# Redesigning a minibinder against a cupin domain-containing protein

The target is a cupin domain-containing protein from Actinomycetes.

Target sequence: MRLISETEERTTRTPAGLMAGLAAPSQGSNQISTWRVEMAADIDSPLHVITADQVWTITEGTWEFTVEGETVKATAGQTVVLAADEPRQFRVVSGPGQAIVAMLPTGQAGAPGNDARQNLPWAQ

Starting binder sequence: NDDEEFEKQLDTAIYLLETQIKLAKEKVESGEESPEKAAEKLIKYAKDLIIAFLEGKLYKLMI

Here is the predicted structure of the unmutated complex.
Amino acid sequence: MRLISETEERTTRTPAGLMAGLAAPSQGSNQISTWRVEMAADIDSPLHVITADQVWTITEGTWEFTVEGETVKATAGQTVVLAADEPRQFRVVSGPGQAIVAMLPTGQAGAPGNDARQNLPWAQ
Amino acid sequence: NDDEEFEKQLDTAIYLLETQIKLAKEKVESGEESPEKAAEKLIKYAKDLIIAFLEGKLYKLMI
């Protein structure tokens, strides 16, 4: 059993906010990575893909998620599933936004129609 | 190998910038955002994109 606390070393600051690592292989979770997202309002993610399923549980703010032209709103206590390789775009419309995300540690980010992939350091 | 990785990162950076330009244009056309505000946000995004590209950290823009 491991108790995990957030650390600055495992936090990636981004233009939109931050990604704070929680469970990960480096922390003894070999099959599941989790992290906390903070995201500022009025910032839109690009349309992008992730190579593994992501489960987003919203803890603060009003978020909009768009997949295949369909947009859903999510607020605290709601969960959004973003399937592997499905192009997604999201924004925080009323915030600031917070969420907890779960994914296989091997999930990678990329652009649609491009085979380049990048590891997500907060998931490792 | 290094040339191939650079081209992949550059293609990703071009994609990220192009999609933000399209989004900014749509917001101005719909009246959601003023041209001045959209330009401000786009300039900031482009600066952050260039930094992320030079650092090899484009994942910061694809969360």

Every structure and binding outcome here is a computed prediction, and none has been measured.

## Step 1: p.Leu23Ile and p.Lys27Arg

For p.Leu23Ile with p.Lys27Arg, predicted binding to the target is higher than for the starting design. Both sit on the binder's first helix. Leu23 only grazes target Asp44, whereas isoleucine rests against both Asp44 and Gln89. Arg27 keeps the lysine's salt bridge to Asp44 and also lies against target Arg91. Flat guanidinium groups can stack despite their like charge, which may help, though the credit cannot be divided between the changes. The pair is carried forward, and this design becomes the incumbent.

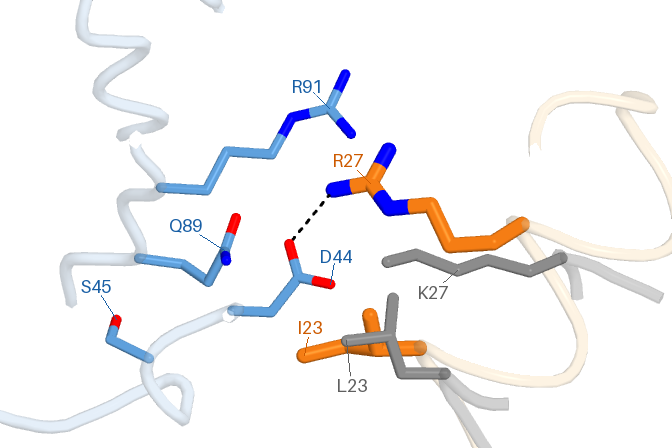
The p.Leu23Ile and p.Lys27Arg changes, with old side chains in gray, new ones in orange, and target Asp44, Gln89 and Arg91 in blue. These views use one predicted model apiece and draw its polar contacts as dashes; the discussion ignores those that don't recur across predictions.

## Step 2: p.Thr19Val

The p.Thr19Val variant is predicted to bind more loosely than the incumbent. On the first helix, Thr19 is barely within reach of target Pro46 and Leu47. Valine replaces its hydroxyl with a methyl and settles against Pro46. Binder Ile63 gains a backbone hydrogen bond to target His48, but binder Leu58 loses its bond to target Gln118, and the packing gained in step 1 disappears. Those losses may outweigh the gains. Thr19 stays.

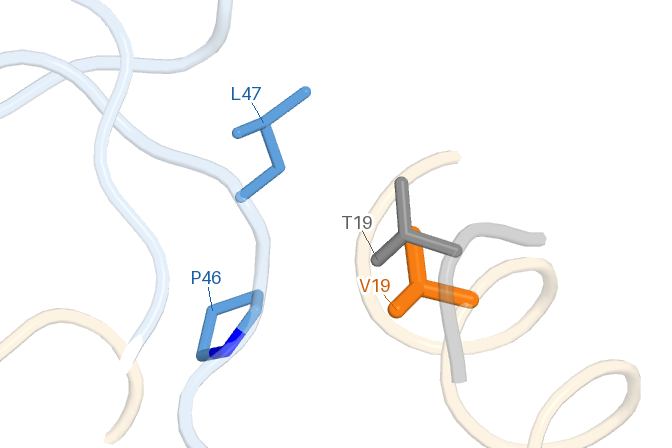
The p.Thr19Val change beside target Pro46 and Leu47.

## Step 3: p.Arg27His

Swapped into the incumbent, p.Arg27His impairs predicted binding. Histidine is shorter than arginine and mostly uncharged, so it scarcely reaches target Asp44 and forms no salt bridge. The contact with target Arg91 goes too, as do the backbone hydrogen bonds from binder Leu58 and Tyr59 to target Gln118. Since the change comes alone, it suggests that position 27 benefits from length and positive charge. Arginine is retained.

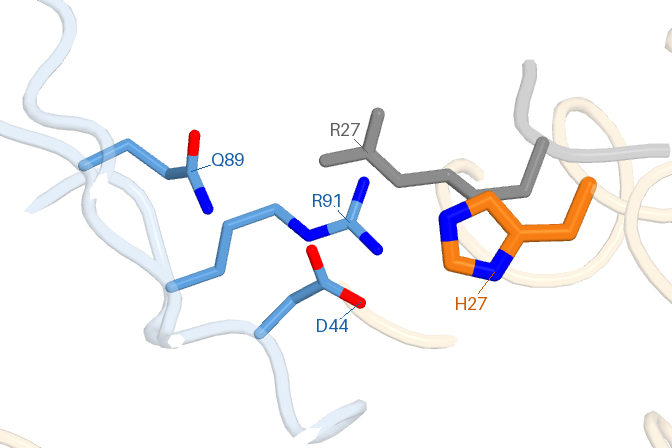
The p.Arg27His change with target Asp44, Gln89 and Arg91.

## Step 4: p.Asp11Phe, p.Arg27Ser and p.Lys37Arg

Following p.Asp11Phe, p.Arg27Ser and p.Lys37Arg, the binder is expected to bind far less tightly. Binder position 11 only skims target Asn114 with either side chain, and position 37, on the second helix, has no lasting contact before or after. Serine at 27 gives up everything arginine does with target Asp44 and Arg91. Given step 3, that is the likeliest cause, although it is not isolated here. None of the changes is kept.

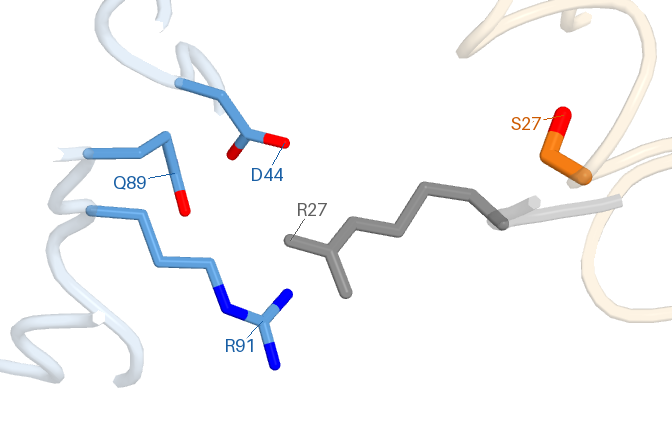
The p.Arg27Ser change with target Asp44, Gln89 and Arg91.

## Step 5: p.Leu16Ala, p.Lys41Glu and p.Lys60Glu

With p.Leu16Ala, p.Lys41Glu and p.Lys60Glu present, the binder's modelled hold loosens sharply. It can no longer be placed reliably on the target, so only the old contacts can be read. Binder Leu16 leans on target Pro46, binder Lys41 hydrogen-bonds to the backbone of target Asp42, and Lys60, in the binder's C-terminal tail, lies along target Thr12 and Thr14. Alanine removes hydrophobic surface and Glu41 would put an acid near an acid, but any of the changes could be responsible. The incumbent stands.

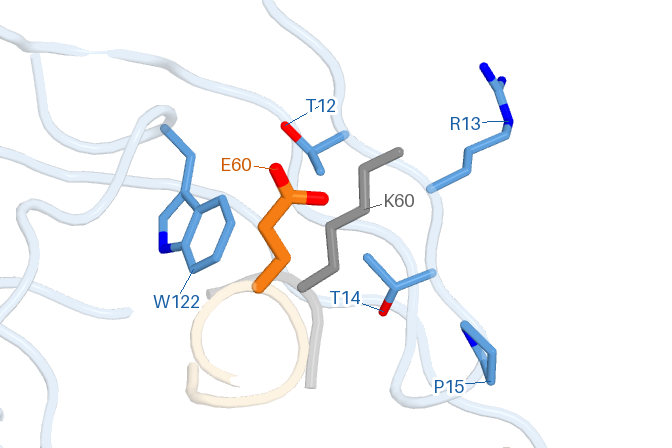
The p.Lys60Glu change with target Thr12, Thr14 and Pro15.

## Step 6: p.Ile23Val, p.Glu32Ala and p.Lys37Arg

For p.Ile23Val, p.Glu32Ala and p.Lys37Arg together, computed binding is lower. Valine, a carbon shorter than isoleucine, still meets target Asp44 but no longer reaches Gln89. Alanine at 32, in the loop between the binder's helices, removes a salt bridge to target Arg91. New bridges from binder Arg37 and Lys41 to target Asp42 apparently do not compensate, and the set is dropped.

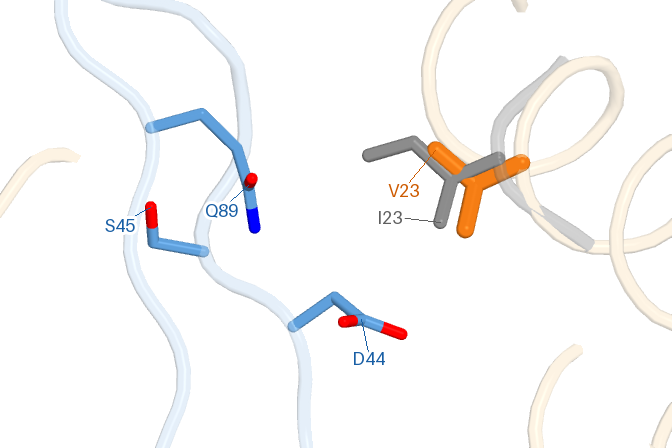
The p.Ile23Val change near target Asp44, Ser45 and Gln89.

## Step 7: p.Glu32Lys and p.Met62Phe

The variant carrying p.Glu32Lys and p.Met62Phe is predicted to be on par with the incumbent. Lys32 turns the salt bridge with target Arg91 into a meeting of like charges, and binder Arg27 loses its bridge to target Asp44. In the tail, Phe62 occupies the methionine's site against target His48, Ala109, Gly110 and Gln118 and adds a backbone hydrogen bond to His48. The effects may cancel, or each may be small. Neither change is adopted.

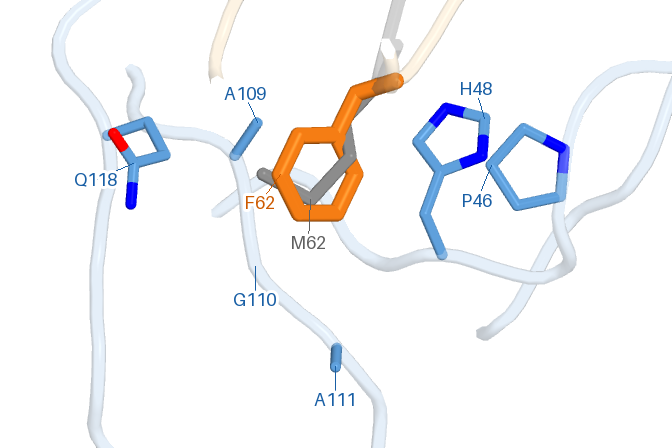
The p.Met62Phe change among target His48, Ala109, Gly110 and Gln118.

## Step 8: p.Gln20Val

Introduced into the incumbent, p.Gln20Val boosts predicted binding. This first-helix position trades a hydrogen bond to the backbone of target Asp44 for packing against Pro46. Covering the proline ring with a nonpolar group plausibly pays better than a bond that must compete with water. Other contacts shift as well: binder Thr19 takes over from Tyr15 in bonding to the backbone of target Leu47, and binder Gly56 gains a backbone bond to target Gln118. Val20 is carried forward.

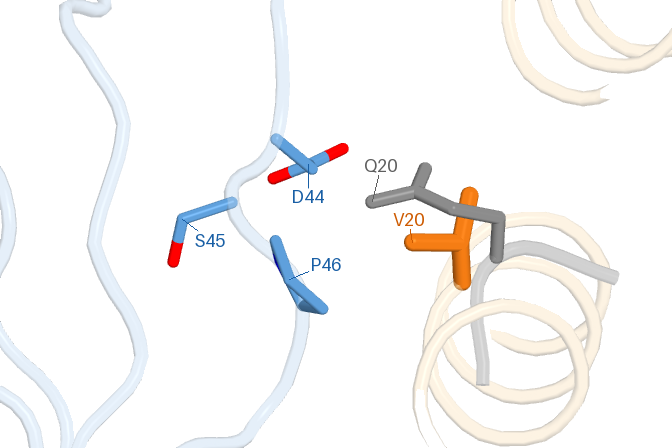
The p.Gln20Val change beside target Asp44, Ser45 and Pro46.

## Step 9: p.Gln9Met, p.Thr19Ser and p.Val20Phe

After p.Gln9Met, p.Thr19Ser and p.Val20Phe, the binder is expected to bind more tightly. All lie on the first helix. Met9 exchanges a hydrogen bond to target Gln118 for packing against Ala116 and Gln118. Ser19 keeps a hydroxyl and the bond to the backbone of target Leu47, while Phe20 offers target Pro46 a broad aromatic face, often a good partner for proline. Binder Lys41 also gains salt bridges to target Asp42 and Asp44. No change can be singled out, and all three enter the incumbent.

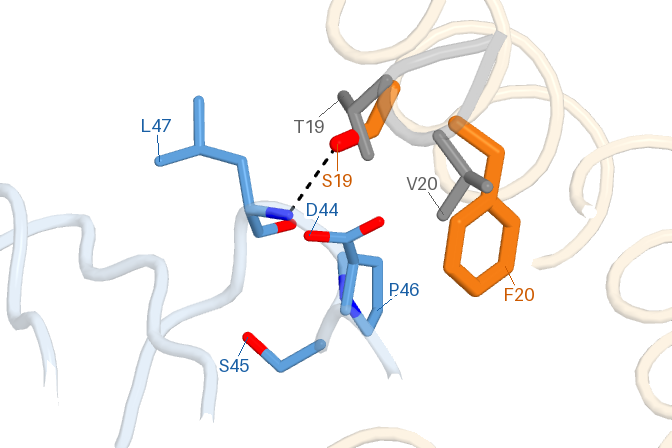
The p.Thr19Ser and p.Val20Phe changes along target Asp44, Pro46 and Leu47.

## Step 10: p.Tyr15Phe and p.Lys60Gln

With p.Tyr15Phe and p.Lys60Gln in place, the predicted hold stays about the same. Phe15 covers target Leu47, Ala111 and Pro112 just as tyrosine does, suggesting that the hydroxyl is dispensable by now. In the tail, position 60 moves from target Thr12 to Thr14, where it makes a backbone hydrogen bond. Meanwhile binder Lys44 and Tyr45 come away from target Ile43. The incumbent is unchanged.

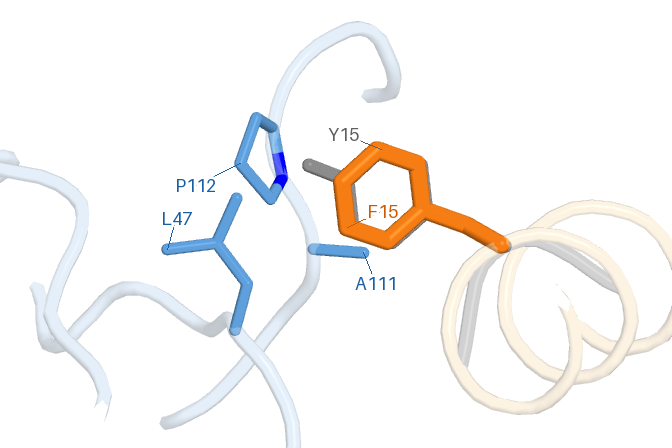
The p.Tyr15Phe change with target Leu47, Ala111 and Pro112.

## Step 11: p.Tyr15Leu and p.Glu33Lys

For p.Tyr15Leu with p.Glu33Lys, modelled binding is higher. The smaller Leu15 leaves target Leu47 and Pro112 and fits against Ala111, Gly113 and Asn114, and binder Leu16 now reaches Ala111 too. In the binder's connecting loop, Glu33 sits close to the like charge of target Asp42, and lysine turns that into a salt bridge.

The charge reversal is an attractive explanation, but it is not tested alone. It also brings Lys33 near target Arg91, while binder Lys37 and Lys41 lose bridges to target Asp42 and Asp44, respectively. Both changes are carried forward.

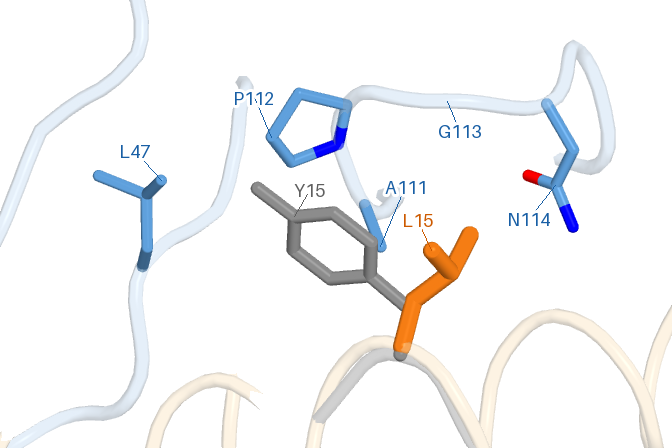
The p.Tyr15Leu change with target Leu47, Ala111, Gly113 and Asn114.

## Step 12: p.Asn1Ser, p.Thr12Val and p.Leu15Ala

The combination of p.Asn1Ser, p.Thr12Val and p.Leu15Ala is computed to bind about as well as the incumbent. The binder's first residue has no stable contact in either form. Val12 replaces a hydrogen bond to target Asn114 with packing, and Ala15 retains only a glancing touch on target Ala111. Losing the leucine's contacts at no evident cost suggests that position 15 bears little load, unless the valine compensates. These changes are left out.

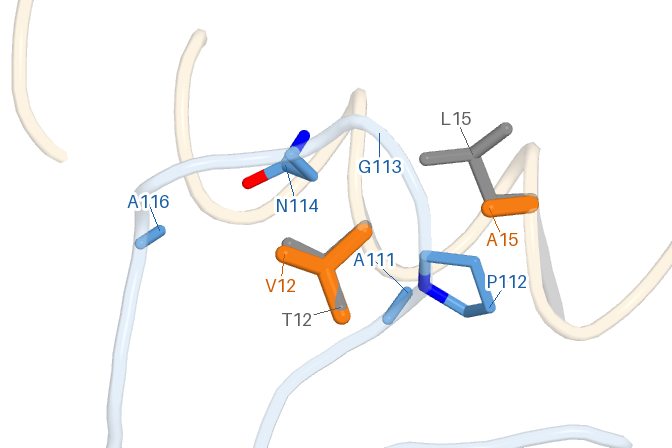
The p.Thr12Val and p.Leu15Ala changes near target Ala111, Gly113 and Asn114.

## Step 13: p.Thr12Ile, p.Phe20Gln and p.Lys60Leu

Swapped in together, p.Thr12Ile, p.Phe20Gln and p.Lys60Leu weaken predicted binding. Ile12 gives up the hydrogen bond to target Asn114 and rests on Ala116, while Leu60 only brushes the patch around target Thr12 and Thr14. Gln20 leaves target Pro46 and returns to the backbone of Asp44. That undoes the exchange favored in step 8 and probably contributes, though the other changes may share the cost. All are discarded.

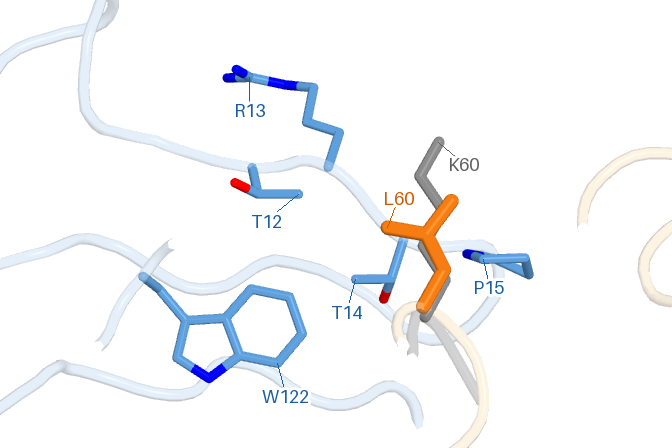
The p.Lys60Leu change with target Thr12, Thr14 and Trp122.

## Step 14: p.Arg27Pro and p.Tyr45Leu

Following p.Arg27Pro and p.Tyr45Leu, the binder is predicted to bind much less tightly. Proline removes the arginine's contacts with target Asp44 and Arg91 and, lacking an amide hydrogen, may also distort the first helix. On the second helix, Tyr45 lies over target Ile43 and Asp44 and hydrogen-bonds to the backbone and side chain of Asp44. Leucine keeps only the Asp44 packing. Both helices thus lose polar contacts with the same aspartate, which could explain the size of the drop. Neither change is kept.

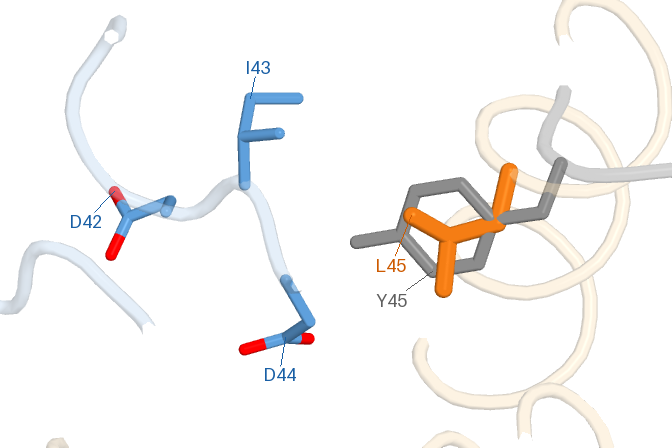
The p.Tyr45Leu change beside target Asp42, Ile43 and Asp44.

## Step 15: p.Leu15Ile

When p.Leu15Ile is present, the computed hold on the target is steady. Isoleucine keeps target Ala111 and Asn114 and touches Pro112 in place of Gly113. As steps 10 and 12 also suggest, this target loop seems to accept nonpolar side chains of various shapes. Leu15 remains.

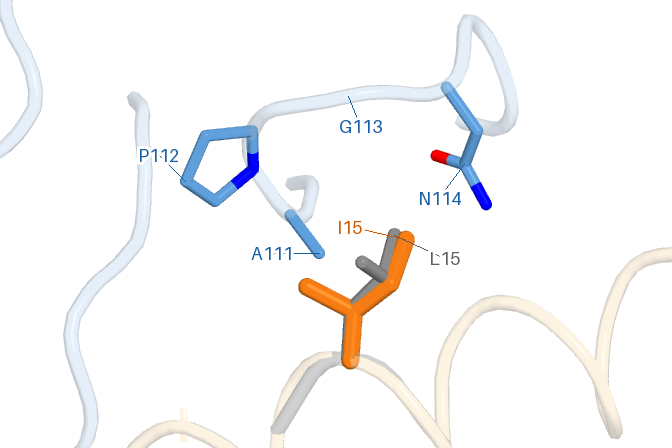
The p.Leu15Ile change along target Ala111, Pro112, Gly113 and Asn114.

## Step 16: p.Asp11Glu, p.Phe20Leu and p.Tyr59Arg

For p.Asp11Glu, p.Phe20Leu and p.Tyr59Arg, predicted binding is far lower. No dependable arrangement of the complex emerges, so the new contacts are unknown. Binder Asp11 is peripheral, and leucine preserves the nonpolar character that valine and phenylalanine supply at 20. Suspicion therefore falls on the tail, where Tyr59 nestles against target Gln118, Pro121 and Trp122 and bonds to Gln118 through its backbone. A flexible, charged arginine may fit there poorly, but this step cannot establish that. The incumbent stands.

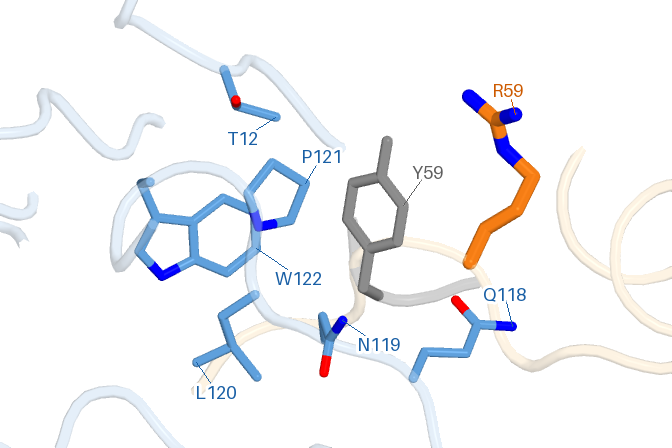
The p.Tyr59Arg change with target Gln118, Pro121 and Trp122.

## Step 17: p.Lys8Gln and p.Leu16Tyr

The variant with p.Lys8Gln and p.Leu16Tyr comes out level with the incumbent in predicted binding. Binder position 8 stays at the fringe of target Asn114 and Ala116. Tyr16 keeps target Pro46 and Ala111, extends to His48 and Gly110, and hydrogen-bonds to the Gly110 backbone. However, binder Met62 loses its contact with that glycine, and binder Ile63 its bond to target His48. The tyrosine may simply take over surface that the tail already uses. The pair is not adopted.

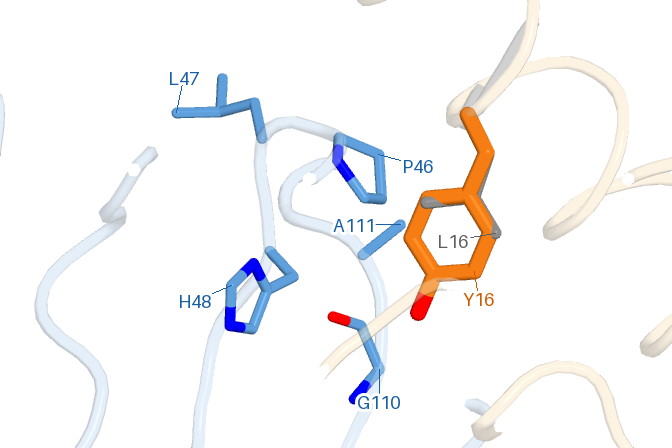
The p.Leu16Tyr change among target Pro46, His48, Gly110 and Ala111.

## Step 18: p.Lys8Arg

Placed in the incumbent, p.Lys8Arg leaves modelled binding essentially unaltered. Arginine keeps the positive charge near the start of the first helix and settles on target Ala116, which lysine hardly reaches. Binder Ile63 also picks up target Trp56. These additions appear to be worth little, and Lys8 stays.

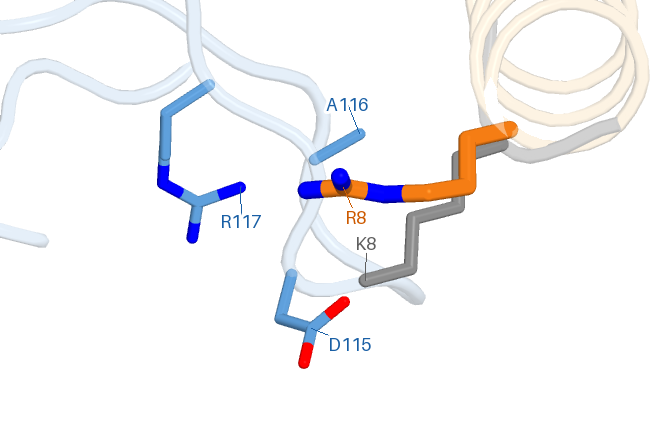
The p.Lys8Arg change near target Asp115, Ala116 and Arg117.

## Step 19: p.Lys8Tyr and p.Tyr45Lys

After p.Lys8Tyr and p.Tyr45Lys, the binder is expected to bind less tightly. Position 8 remains marginal. Lys45 keeps a hydrogen bond to the backbone of target Asp44, but loses the bond to its side chain and the packing over Ile43 and Asp44, and makes no salt bridge in return. Binder Ile63 also shifts from target Trp122 toward Val37 and Trp56. Losing Tyr45 is the likelier cause, in keeping with step 14. Both changes are dropped.

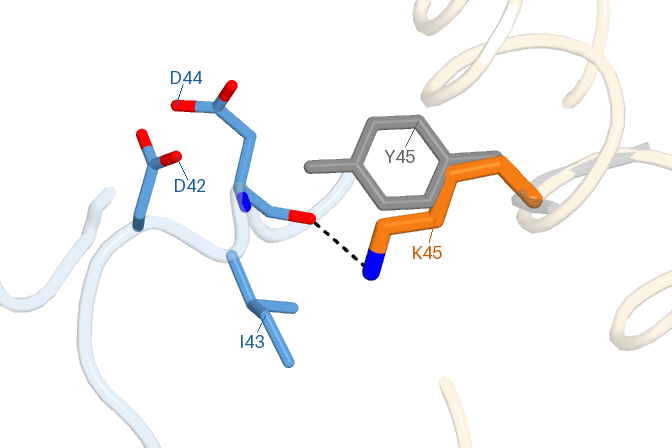
The p.Tyr45Lys change beside target Asp42, Ile43 and Asp44.

## The final design

The best design overall is the incumbent from step 11. It carries p.Gln9Met, p.Tyr15Leu, p.Thr19Ser, p.Gln20Phe, p.Leu23Ile, p.Lys27Arg and p.Glu33Lys. Its interface is modelled with confidence, and its predicted binding is far better than that of the starting design.

Final binder sequence: NDDEEFEKMLDTAILLLESFIKIAKERVESGEKSPEKAAEKLIKYAKDLIIAFLEGKLYKLMI

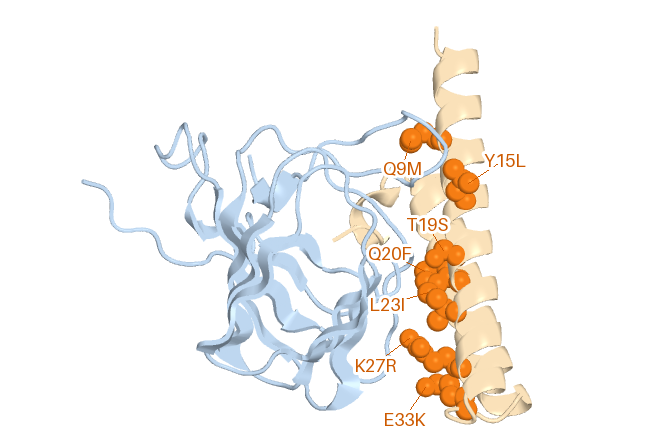
The final complex, with the target in pale blue, the binder in pale orange and side chains that differ from the start as orange spheres.

## What this target wants from a binder

The predictions favor a binder that matches both the acidic and the nonpolar parts of the target loop from Asp42 to His48. At the acidic end, they favor a long, positive side chain at binder position 27 and a tyrosine at 45, both converging on target Asp44, with binder Ile23 alongside. Lysines at binder positions 33 and 41 pair with target Asp42. Around target Pro46 and Leu47, they favor valine or phenylalanine over glutamine at 20 and a small hydroxyl-bearing residue at 19, with leucine or tyrosine accepted at 16.

The binder's tail supplies the other main contact surface. Its backbone bonds to target Gln118 and His48, and its side chains offer an aromatic ring at 59 for target Pro121 and Trp122 and hydrophobic bulk at 61 to 63. That preference rests more on modelled contacts than on isolated changes. Binder positions 8 and 15 look tolerant, and extra contacts or salt bridges do not reliably improve the prediction.

The predictions argue most directly against histidine at 27 and valine at 19. From combined changes, they also caution against serine or proline at 27, replacing the tyrosines at 45 and 59, and trimming position 16 while turning the lysines at 41 and 60 into acids.